# Reading an Acidic Groove: A Nanobody Against a Nucleotidyltransferase

The target is a nucleotidyltransferase family protein from Bacteria, and the binder is a nanobody. The site poses a mixed chemical problem: acidic side chains sit close to a greasy helical face, with lysines and a tyrosine nearby. A good binder must answer charge with charge and grease with grease, without crowding either.

Target sequence: MVENLNKKGLQNTLKYRIITNMNIQTITALEKALKDENILKKYNLEKIGIFGSFARGEKANDIDFYIDLENYNINNLINLKKDLEKITEKEVDIMIKKYANPIVLYRAQKDMKYVTQ

Starting binder sequence: QVQLVESGGGLVQAGDSLRLSCAASGRTFSLFTMAWFRQAPGKEREFVAAIISRSLSPYYADSVRGRFTISKDNAKNTVNLRMNSLKSEDTAIYYCAAAVVGGKYGITNPEIYDYWGQGTQVTVSS

Here is the predicted structure of the unmutated complex.
């Protein structure tokens, strides 16, 4: 019976994959997770920046992302933030280039790591 | 499809306290950075206070620090501003605002805020 291979009518690994993603503690693991979930393609991004304490290799309870979007809709941003929080199991904020404080952006760029497809 | 409705404004005397409340509709309130801005007659809208989405870290304009307290209740979909030691220069229309992203990086910039309430008047007589 094929349906019983997937406990809740969903793929049987859904909850276990979420648990596995709780081990994202490094920039390398985060890059792999973002690529595995096709985040850049899903949101039509050329690249996504990672900065702040997490990008510097420090133990962090939150993660800072950077995107360059001229024309975004709010629903896409909500969904991106939700996806990133689900993948990372951490609080996420996203700096958008259009609205970034120039001093904050300058500082962020010094430690920024980019994920591209 | 987020609506923000402020309440609690009014006429008070200098030195008094007021509590503003902002009720939010919708399913994603816990994701938002919430802020209060104010606009006095003839002046531009200025940042007052904000509170970060889930971490609940508060931020204050220098002019209100130590007198105002922002709080956010994600279970009740509300954000509050307790205003103590009110001064005549606090007279303004107070607006509740919500930002999906960018709160940590542009918290005082009105342009990052995606949703705005209609405002509530606070008048402080001397």
């Amino acid at each position: 019976m094929v349906e019983n291979l997937n406990k809740k009518g969903l793929q049987n690994t859904l909850k276990y994959r979420i648990i596995t993603n709780m081990n994202i503690q490094t920039i390398t693991a985060l890059e792999k997770a973002l690529k595995d979930e096709n985040i850049l393609k899903k949101y039509n991004l050329e690249k996504i920046g990672i900065f702040g304490s997490f990008a510097r290799g420090e133990k962090a309870n939150d993660i800072d992302f950077y995107i360059d979007l001229e024309n975004y809709n709010i629903n896409n941003l909500i969904n991106l933030k939700k996806d990133l929080e689900k993948i990372t199991e951490k609080e996420v904020d996203i700096m958008i280039k259009k609205y970034a404080n120039p001093i904050v952006l300058y500082r962020a760029q010094k430690d920024m790591k980019y994920v591209t497809q | 499809q987020v609506q923000l409705v402020e309440s609690g404004g009014g006429l008070v005397q200098a030195g008094d306290s007021l509590r503003l409340s902002c009720a939010a509709s919708g399913r994603t309130f816990s994701l938002f950075t919430m802020a209060w801005f104010r606009q006095a007659p003839g002046k531009e809208r200025e940042f007052v206070a904000a509170i970060i989405s889930r971490s609940l870290s508060p931020y204050y304009a220098d002019s209100v620090r130590g007198r105002f307290t922002i709080s956010k209740d994600n279970a009740k979909n509300t954000v509050n501003l307790r205003m103590n030691s009110l001064k005549s220069e606090d007279t303004a229309i107070y607006y509740c605002a919500a930002a999906v992203v960018g709160g940590k990086y542009g918290i005082t910039n009105p342009e990052i805020y995606d949703y705005w309430g209609q405002g509530t008047q606070v008048t402080v007589s001397s």

Residues are numbered sequentially along each chain. Every structure and binding effect described here is a computer prediction; nothing was measured in a laboratory.

On the target, the acids are D62, D64, E85, E91 and D93, and the greasy helical residues include I74, L77 and I78. In the starting binder, CDR2 faces E85 and E91, while CDR3 spans the acids and the helix. Each step tests a change on the running best, which at first is the starting binder.

## Step 1: Y105P

Binder Y105, in CDR3, packs against target F51, D64, D93, I94, M95 and V104, and hydrogen-bonds to D64. The mutation Y105P replaces this aromatic residue with proline.

Against the running best, the Y105P variant is predicted to lose heavily on affinity. The model finds no reliable placement for P105, so its contacts can't be read. Proline has neither an aromatic ring nor a hydroxyl, which probably costs both kinds of contact. The starting binder remains the running best.

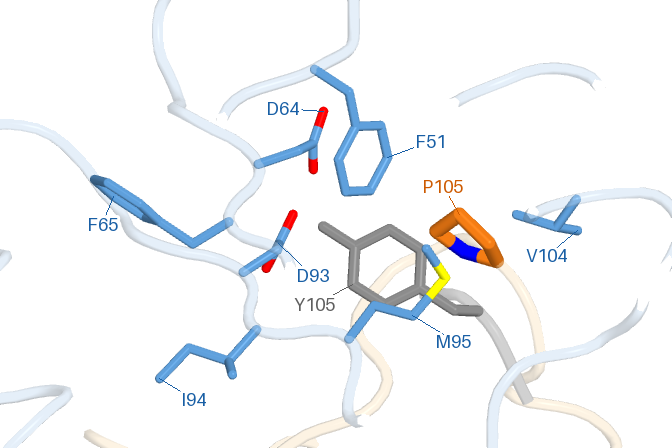
Y105P in close-up, with the old side chain gray, the new one orange and target residues including F51, D64 and V104 blue. These views use one predicted model apiece and draw its polar contacts as dashes; the text goes by what most predictions agree on, which may be fewer bonds.

## Step 2: R54K

In CDR2, binder R54 forms a salt bridge with target E85, and its backbone hydrogen-bonds to E91. R54K swaps one positively charged side chain for another.

Per the model, R54K probably does not alter affinity for the target. K54 keeps the salt bridge and the backbone bond, and also packs against E91. The likely reason is that the positive charge is preserved. The running best is unchanged.

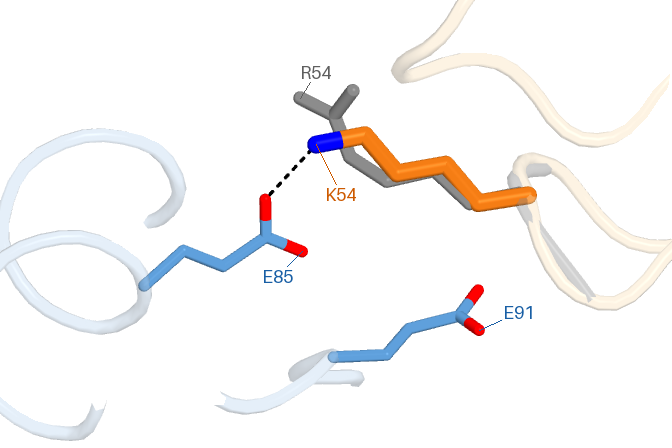
R54K in close-up, with target residues E85 and E91.

## Step 3: S55R

Next door, binder S55 offers target E91 a backbone hydrogen bond. S55R puts a long, positively charged side chain there.

Once S55R is made, the binder is expected to grip the target more loosely than the running best does. R55 does form salt bridges with D62 and D93 and packs against E91. Elsewhere, though, L31 loses its backbone bond to K81, S53 its hydrogen bond to E91, and V100 its packing on L77. These losses may outweigh the new charge pairing. S55 stays.

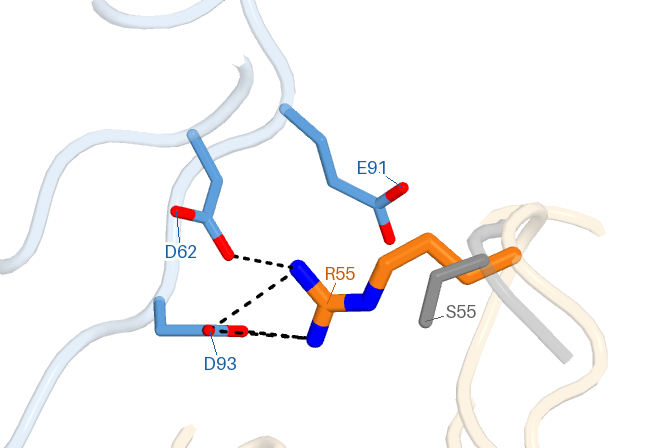
S55R in close-up, with target residues D62, E91 and D93.

## Step 4: R54K and V100I

R54K returns, now paired with V100I in CDR3. Binder V100 packs against target L77 and I78, and its backbone hydrogen-bonds to K81. Isoleucine is slightly larger and equally greasy.

Against the running best, the R54K and V100I variant is predicted to win on affinity. K54 keeps its contacts with E85 and E91, while I100 packs against I74, L77, I78 and K81. F32 also gains packing on I78. Since R54K alone made little predicted difference, V100I is the likelier source of the gain, perhaps through its extra greasy surface. Both mutations carry forward.

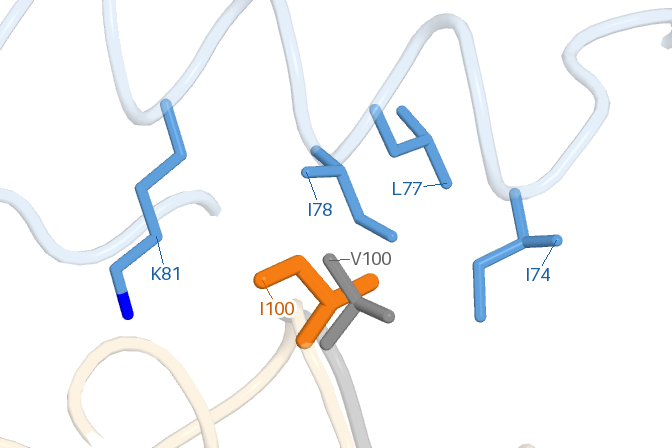
V100I in close-up, with target residues I74, L77, I78 and K81.

## Step 5: K54R and Y105P

K54R restores the original arginine, which can also pair with target E85. Y105P is tried again beside it; in the running best, Y105 packs against F51, D64, D93, M95 and V104 and hydrogen-bonds to D64.

Per the model, K54R and Y105P together probably lower affinity for the target. R54 retains the salt bridge and the backbone bond to E91, but P105 packs only against V104. The lost tyrosine contacts are the more likely cause, given how alike lysine and arginine looked in Step 2. Neither mutation is kept.

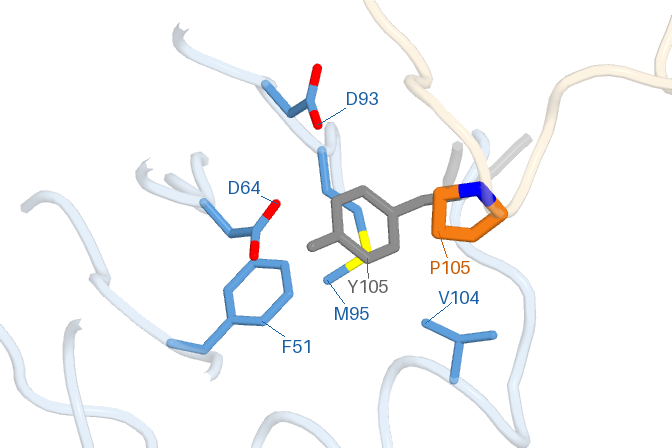
Y105P in close-up, with target residues F51, D64, D93, M95 and V104.

## Step 6: S55Y and E111T

Binder S55 now hydrogen-bonds to target E91 through both backbone and side chain. S55Y makes it a large aromatic. In CDR3, E111 packs against Y99, and E111T shortens it.

Once S55Y and E111T are made, the binder is expected to grip the target far more loosely than the running best does. Y55 packs against E91 without the hydrogen bonds, and T111 only grazes Y99. Lost polar contact with E91 may contribute, but the pair can't be separated. Both are dropped.

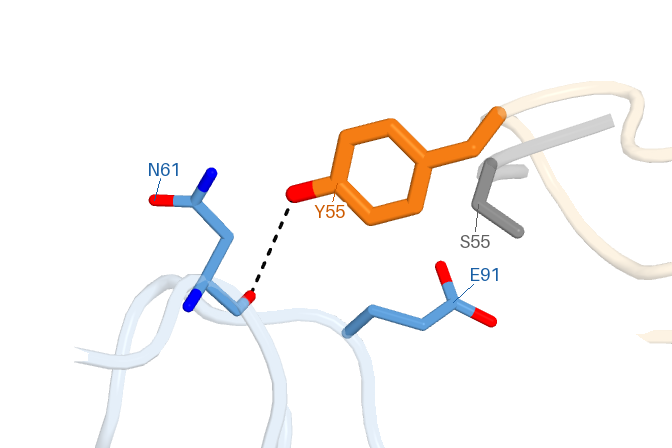
S55Y in close-up, with target residues N61 and E91.

## Step 7: T33N and S55R

In CDR1, binder T33 has no steady contact with the target; T33N makes it asparagine. S55R is tried again, replacing the serine that hydrogen-bonds to E91.

Against the running best, the T33N and S55R variant is predicted to win on affinity. R55 forms salt bridges with D62, E91 and D93, and keeps the backbone bond to E91. N33 merely grazes K81. Positive charge among acids is a plausible reason, although S55R alone fared worse on the starting binder. The background has changed and T33N came along, so the credit stays shared. Both carry forward.

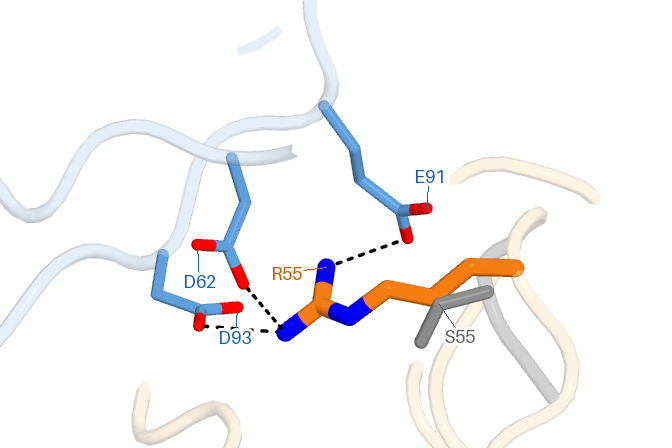
S55R in close-up, with target residues D62, E91 and D93.

## Step 8: K104Y and I112A

Binder K104, in CDR3, forms a salt bridge with target D64, and K104Y replaces it with an aromatic. Nearby, I112 packs against Y99, and I112A trims it.

Per the model, K104Y and I112A together probably lower affinity for the target by a wide margin. Y104 only brushes D93, while A112 still packs against Y99. Alanine offers less greasy surface, which may add to the loss, but this pair alone can't assign blame. The running best stands.

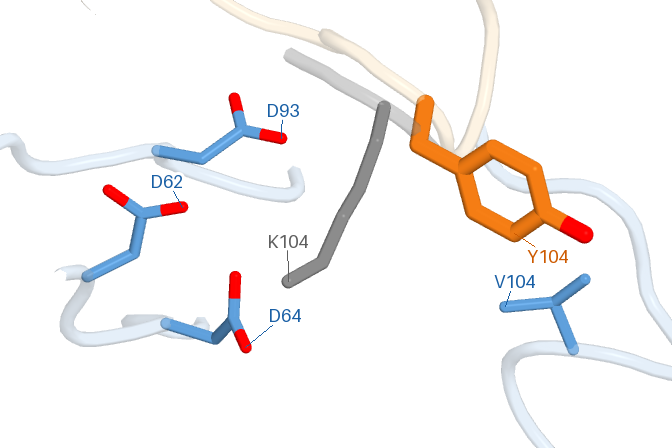
K104Y in close-up, with target residues D62, D64, D93 and V104.

## Step 9: K104Y

Here K104Y is made alone, again replacing the lysine paired with target D64.

Once K104Y is made, the binder is expected to grip the target more loosely than the running best does. Y104 makes only slight contact with D93, and neighboring Y105 loses its hydrogen bond to D64. That second loss may explain much of the result. The predicted drop is smaller than in Step 8, suggesting that I112A also did harm there. K104 stays.

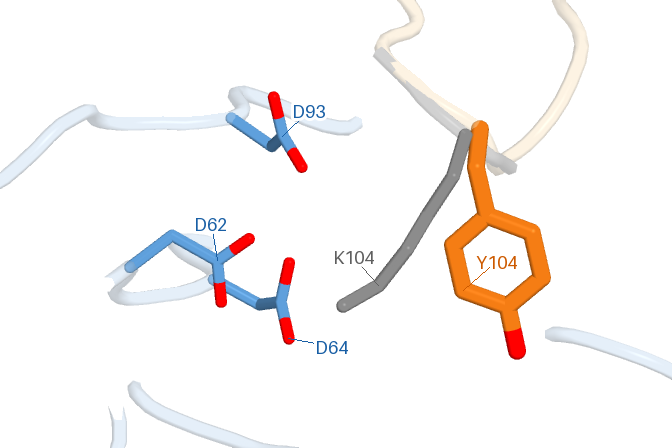
K104Y in close-up, with target residues D62, D64 and D93.

## Step 10: S53G and D114N

Binder S53, in CDR2, hydrogen-bonds to target E91; S53G removes its side chain. In CDR3, D114 hydrogen-bonds to Y72 and packs against I74; D114N removes its charge.

Against the running best, the S53G and D114N variant is predicted to lose heavily on affinity. G53 scarcely meets E91, and R55 loses its packing on D62 and its backbone bond to E91. N114 keeps the contacts D114 had. Losing the serine hydroxyl is a plausible factor, but the pair leaves the shares unclear. Neither is adopted.

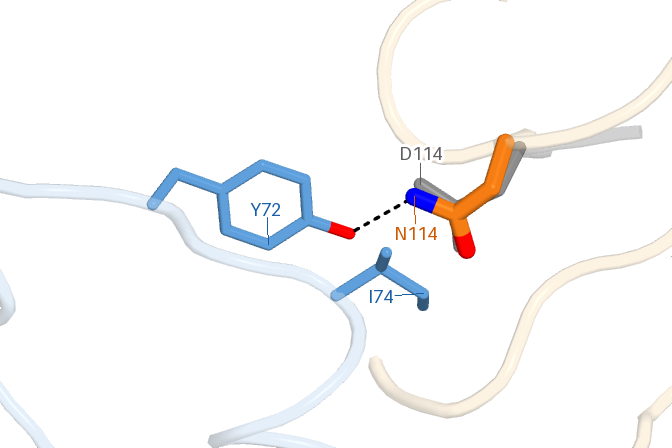
D114N in close-up, with target residues Y72 and I74.

## Step 11: R55N

Binder R55 makes salt bridges with target D62, E91 and D93. R55N substitutes a shorter, neutral side chain.

Per the model, R55N probably lowers affinity for the target. N55 keeps only the backbone bond to E91. K54 leaves E85 for a salt bridge with D64, and S53 switches its hydrogen bond from E91 to K81. The loss of positive charge at position 55 is the likely reason. R55 remains.

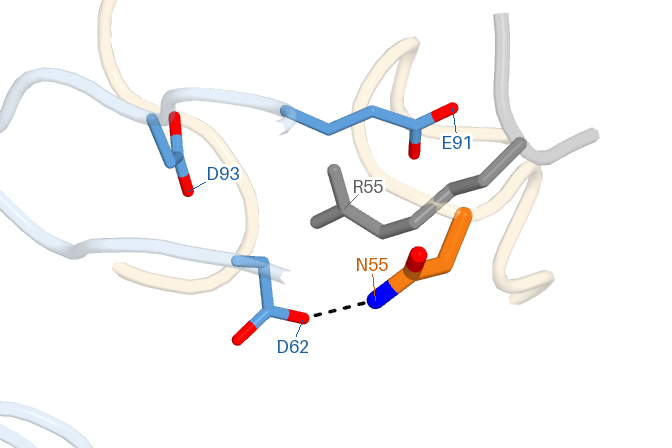
R55N in close-up, with target residues D62, E91 and D93.

## Step 12: F32L and N109Y

In CDR1, binder F32 packs against target I78; F32L replaces its ring with a smaller greasy chain. In CDR3, N109 just reaches Y99, and N109Y adds an aromatic.

Once F32L and N109Y are made, the binder is expected to grip the target far more loosely than the running best does. L32 has no steady target contact, whereas Y109 gains packing on Y99. Losing the phenylalanine's greasy contact may matter, but neither mutation was tested alone. Both are set aside.

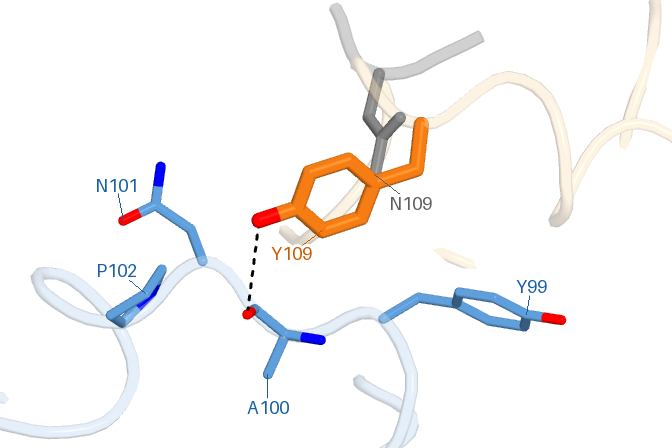
N109Y in close-up, with target residues Y99, A100, N101 and P102.

## Step 13: E111T and D114G

E111T returns, at the binder residue that packs against target Y99. D114G removes the side chain of D114, which hydrogen-bonds to Y72 and packs against I74.

Against the running best, the E111T and D114G variant is predicted to lose on affinity. T111 still packs against Y99, but G114 barely reaches I74 and loses the bond to Y72. I100 also gives up its packing on I74. Glycine's missing side chain is a reasonable suspect, though the two effects remain entangled. The running best holds.

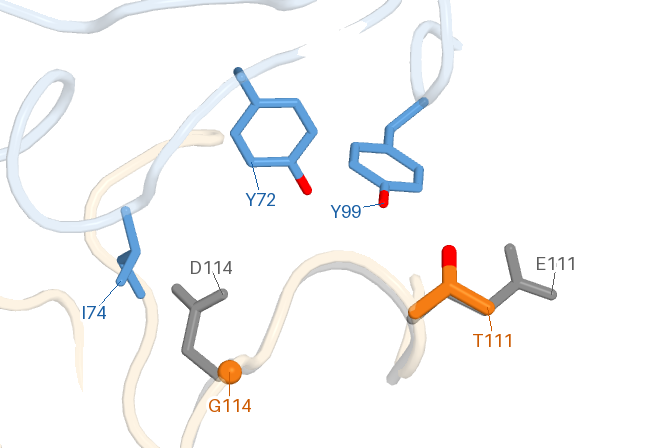
D114G and E111T in close-up, with target residues Y72, I74 and Y99.

## Step 14: S53G

S53G is now made alone, removing the side chain that hydrogen-bonds to target E91.

Per the model, S53G probably lowers affinity for the target. G53 has only marginal contact with E91, and R55 loses its packing on D62 and its salt bridge with D93. The missing hydroxyl likely accounts for the lost hydrogen bond. S53 stays.

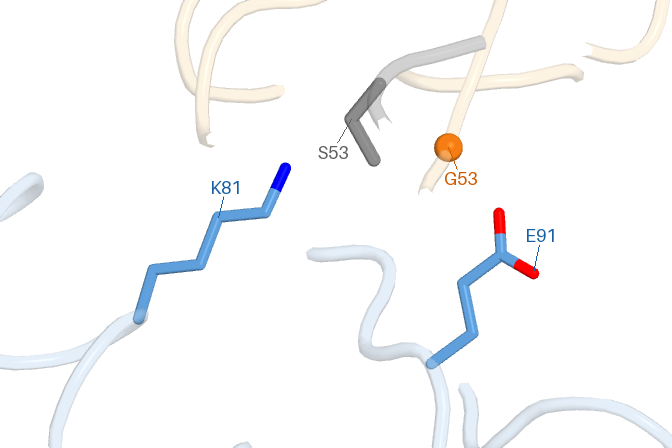
S53G in close-up, with target residues K81 and E91.

## Step 15: K104G

Binder K104 still pairs with target D64. K104G removes both its charge and its side chain.

Once K104G is made, the binder is expected to grip the target more tightly than the running best does. G104 barely meets D93, and D114 loses its hydrogen bond to Y72, so the contacts don't explain the gain. Glycine's small size may simply suit this spot better than lysine or tyrosine. K104G carries forward.

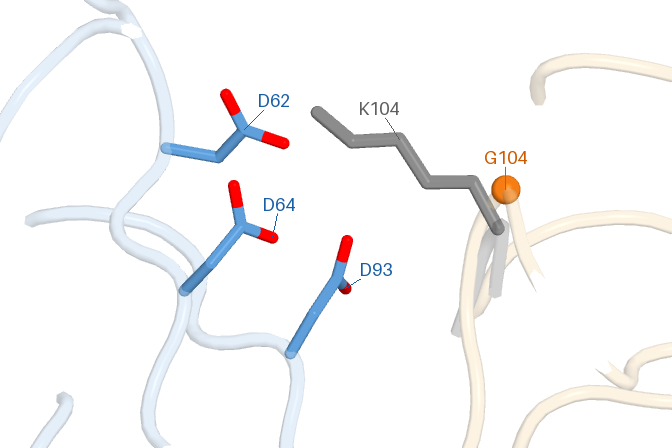
K104G in close-up, with target residues D62, D64 and D93.

## Step 16: I100Y

Binder I100 packs against target I74, L77, I78 and K81, and its backbone hydrogen-bonds to K81. I100Y introduces a bulkier, partly polar aromatic.

Against the running best, the I100Y variant is predicted to lose heavily on affinity. The model can't place Y100 reliably, so no contacts can be credited to it. Tyrosine's size and hydroxyl may suit this greasy patch poorly. I100 stays.

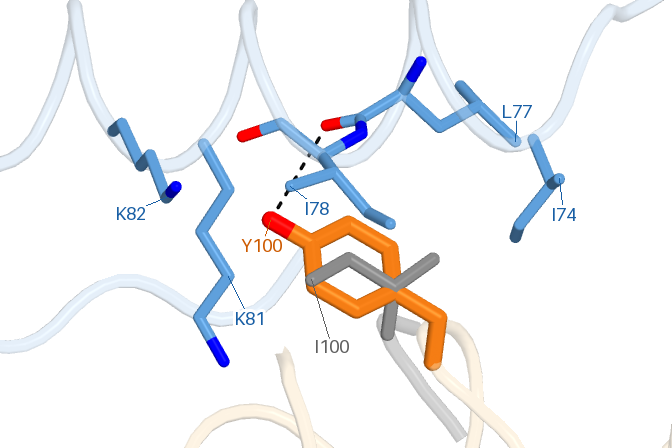
I100Y in close-up, with target residues I74, L77, I78, K81 and K82.

## The final design

The overall best is the Step 15 binder, which carries T33N, R54K, S55R, V100I and K104G. Its affinity is predicted to be far better than the starting binder's.

Final binder sequence: QVQLVESGGGLVQAGDSLRLSCAASGRTFSLFNMAWFRQAPGKEREFVAAIISKRLSPYYADSVRGRFTISKDNAKNTVNLRMNSLKSEDTAIYYCAAAIVGGGYGITNPEIYDYWGQGTQVTVSS

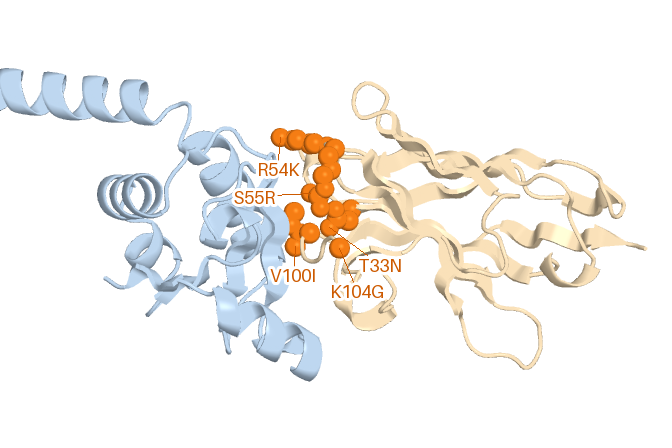
The whole final complex, with the target pale blue, the binder pale orange and the side chains that differ from the start shown as orange spheres.

## What this target wants from a binder

The predictions favor a CDR2 that answers the target's acids. Position 53 wants serine's small hydroxyl near E91. Position 54 wants a positive charge facing E85, with lysine and arginine close to interchangeable. Position 55 favors arginine near D62, E91 and D93 in the improved binder, though not in the starting one; asparagine there is predicted to be weaker.

In CDR3, position 100 wants a compact greasy side chain against I74, L77 and I78: isoleucine looks better than valine, and tyrosine should be avoided. Position 105 wants tyrosine, which combines packing with a hydrogen bond to D64; proline fared poorly both times. Position 104 favors glycine over lysine, and lysine over tyrosine, so a salt bridge is no guarantee of a better binder.

Other advice is more tentative. Keeping F32, E111, I112 and D114 is prudent, since every combination that changed them was predicted to be worse, but none was changed alone. The contribution of T33N is likewise unresolved.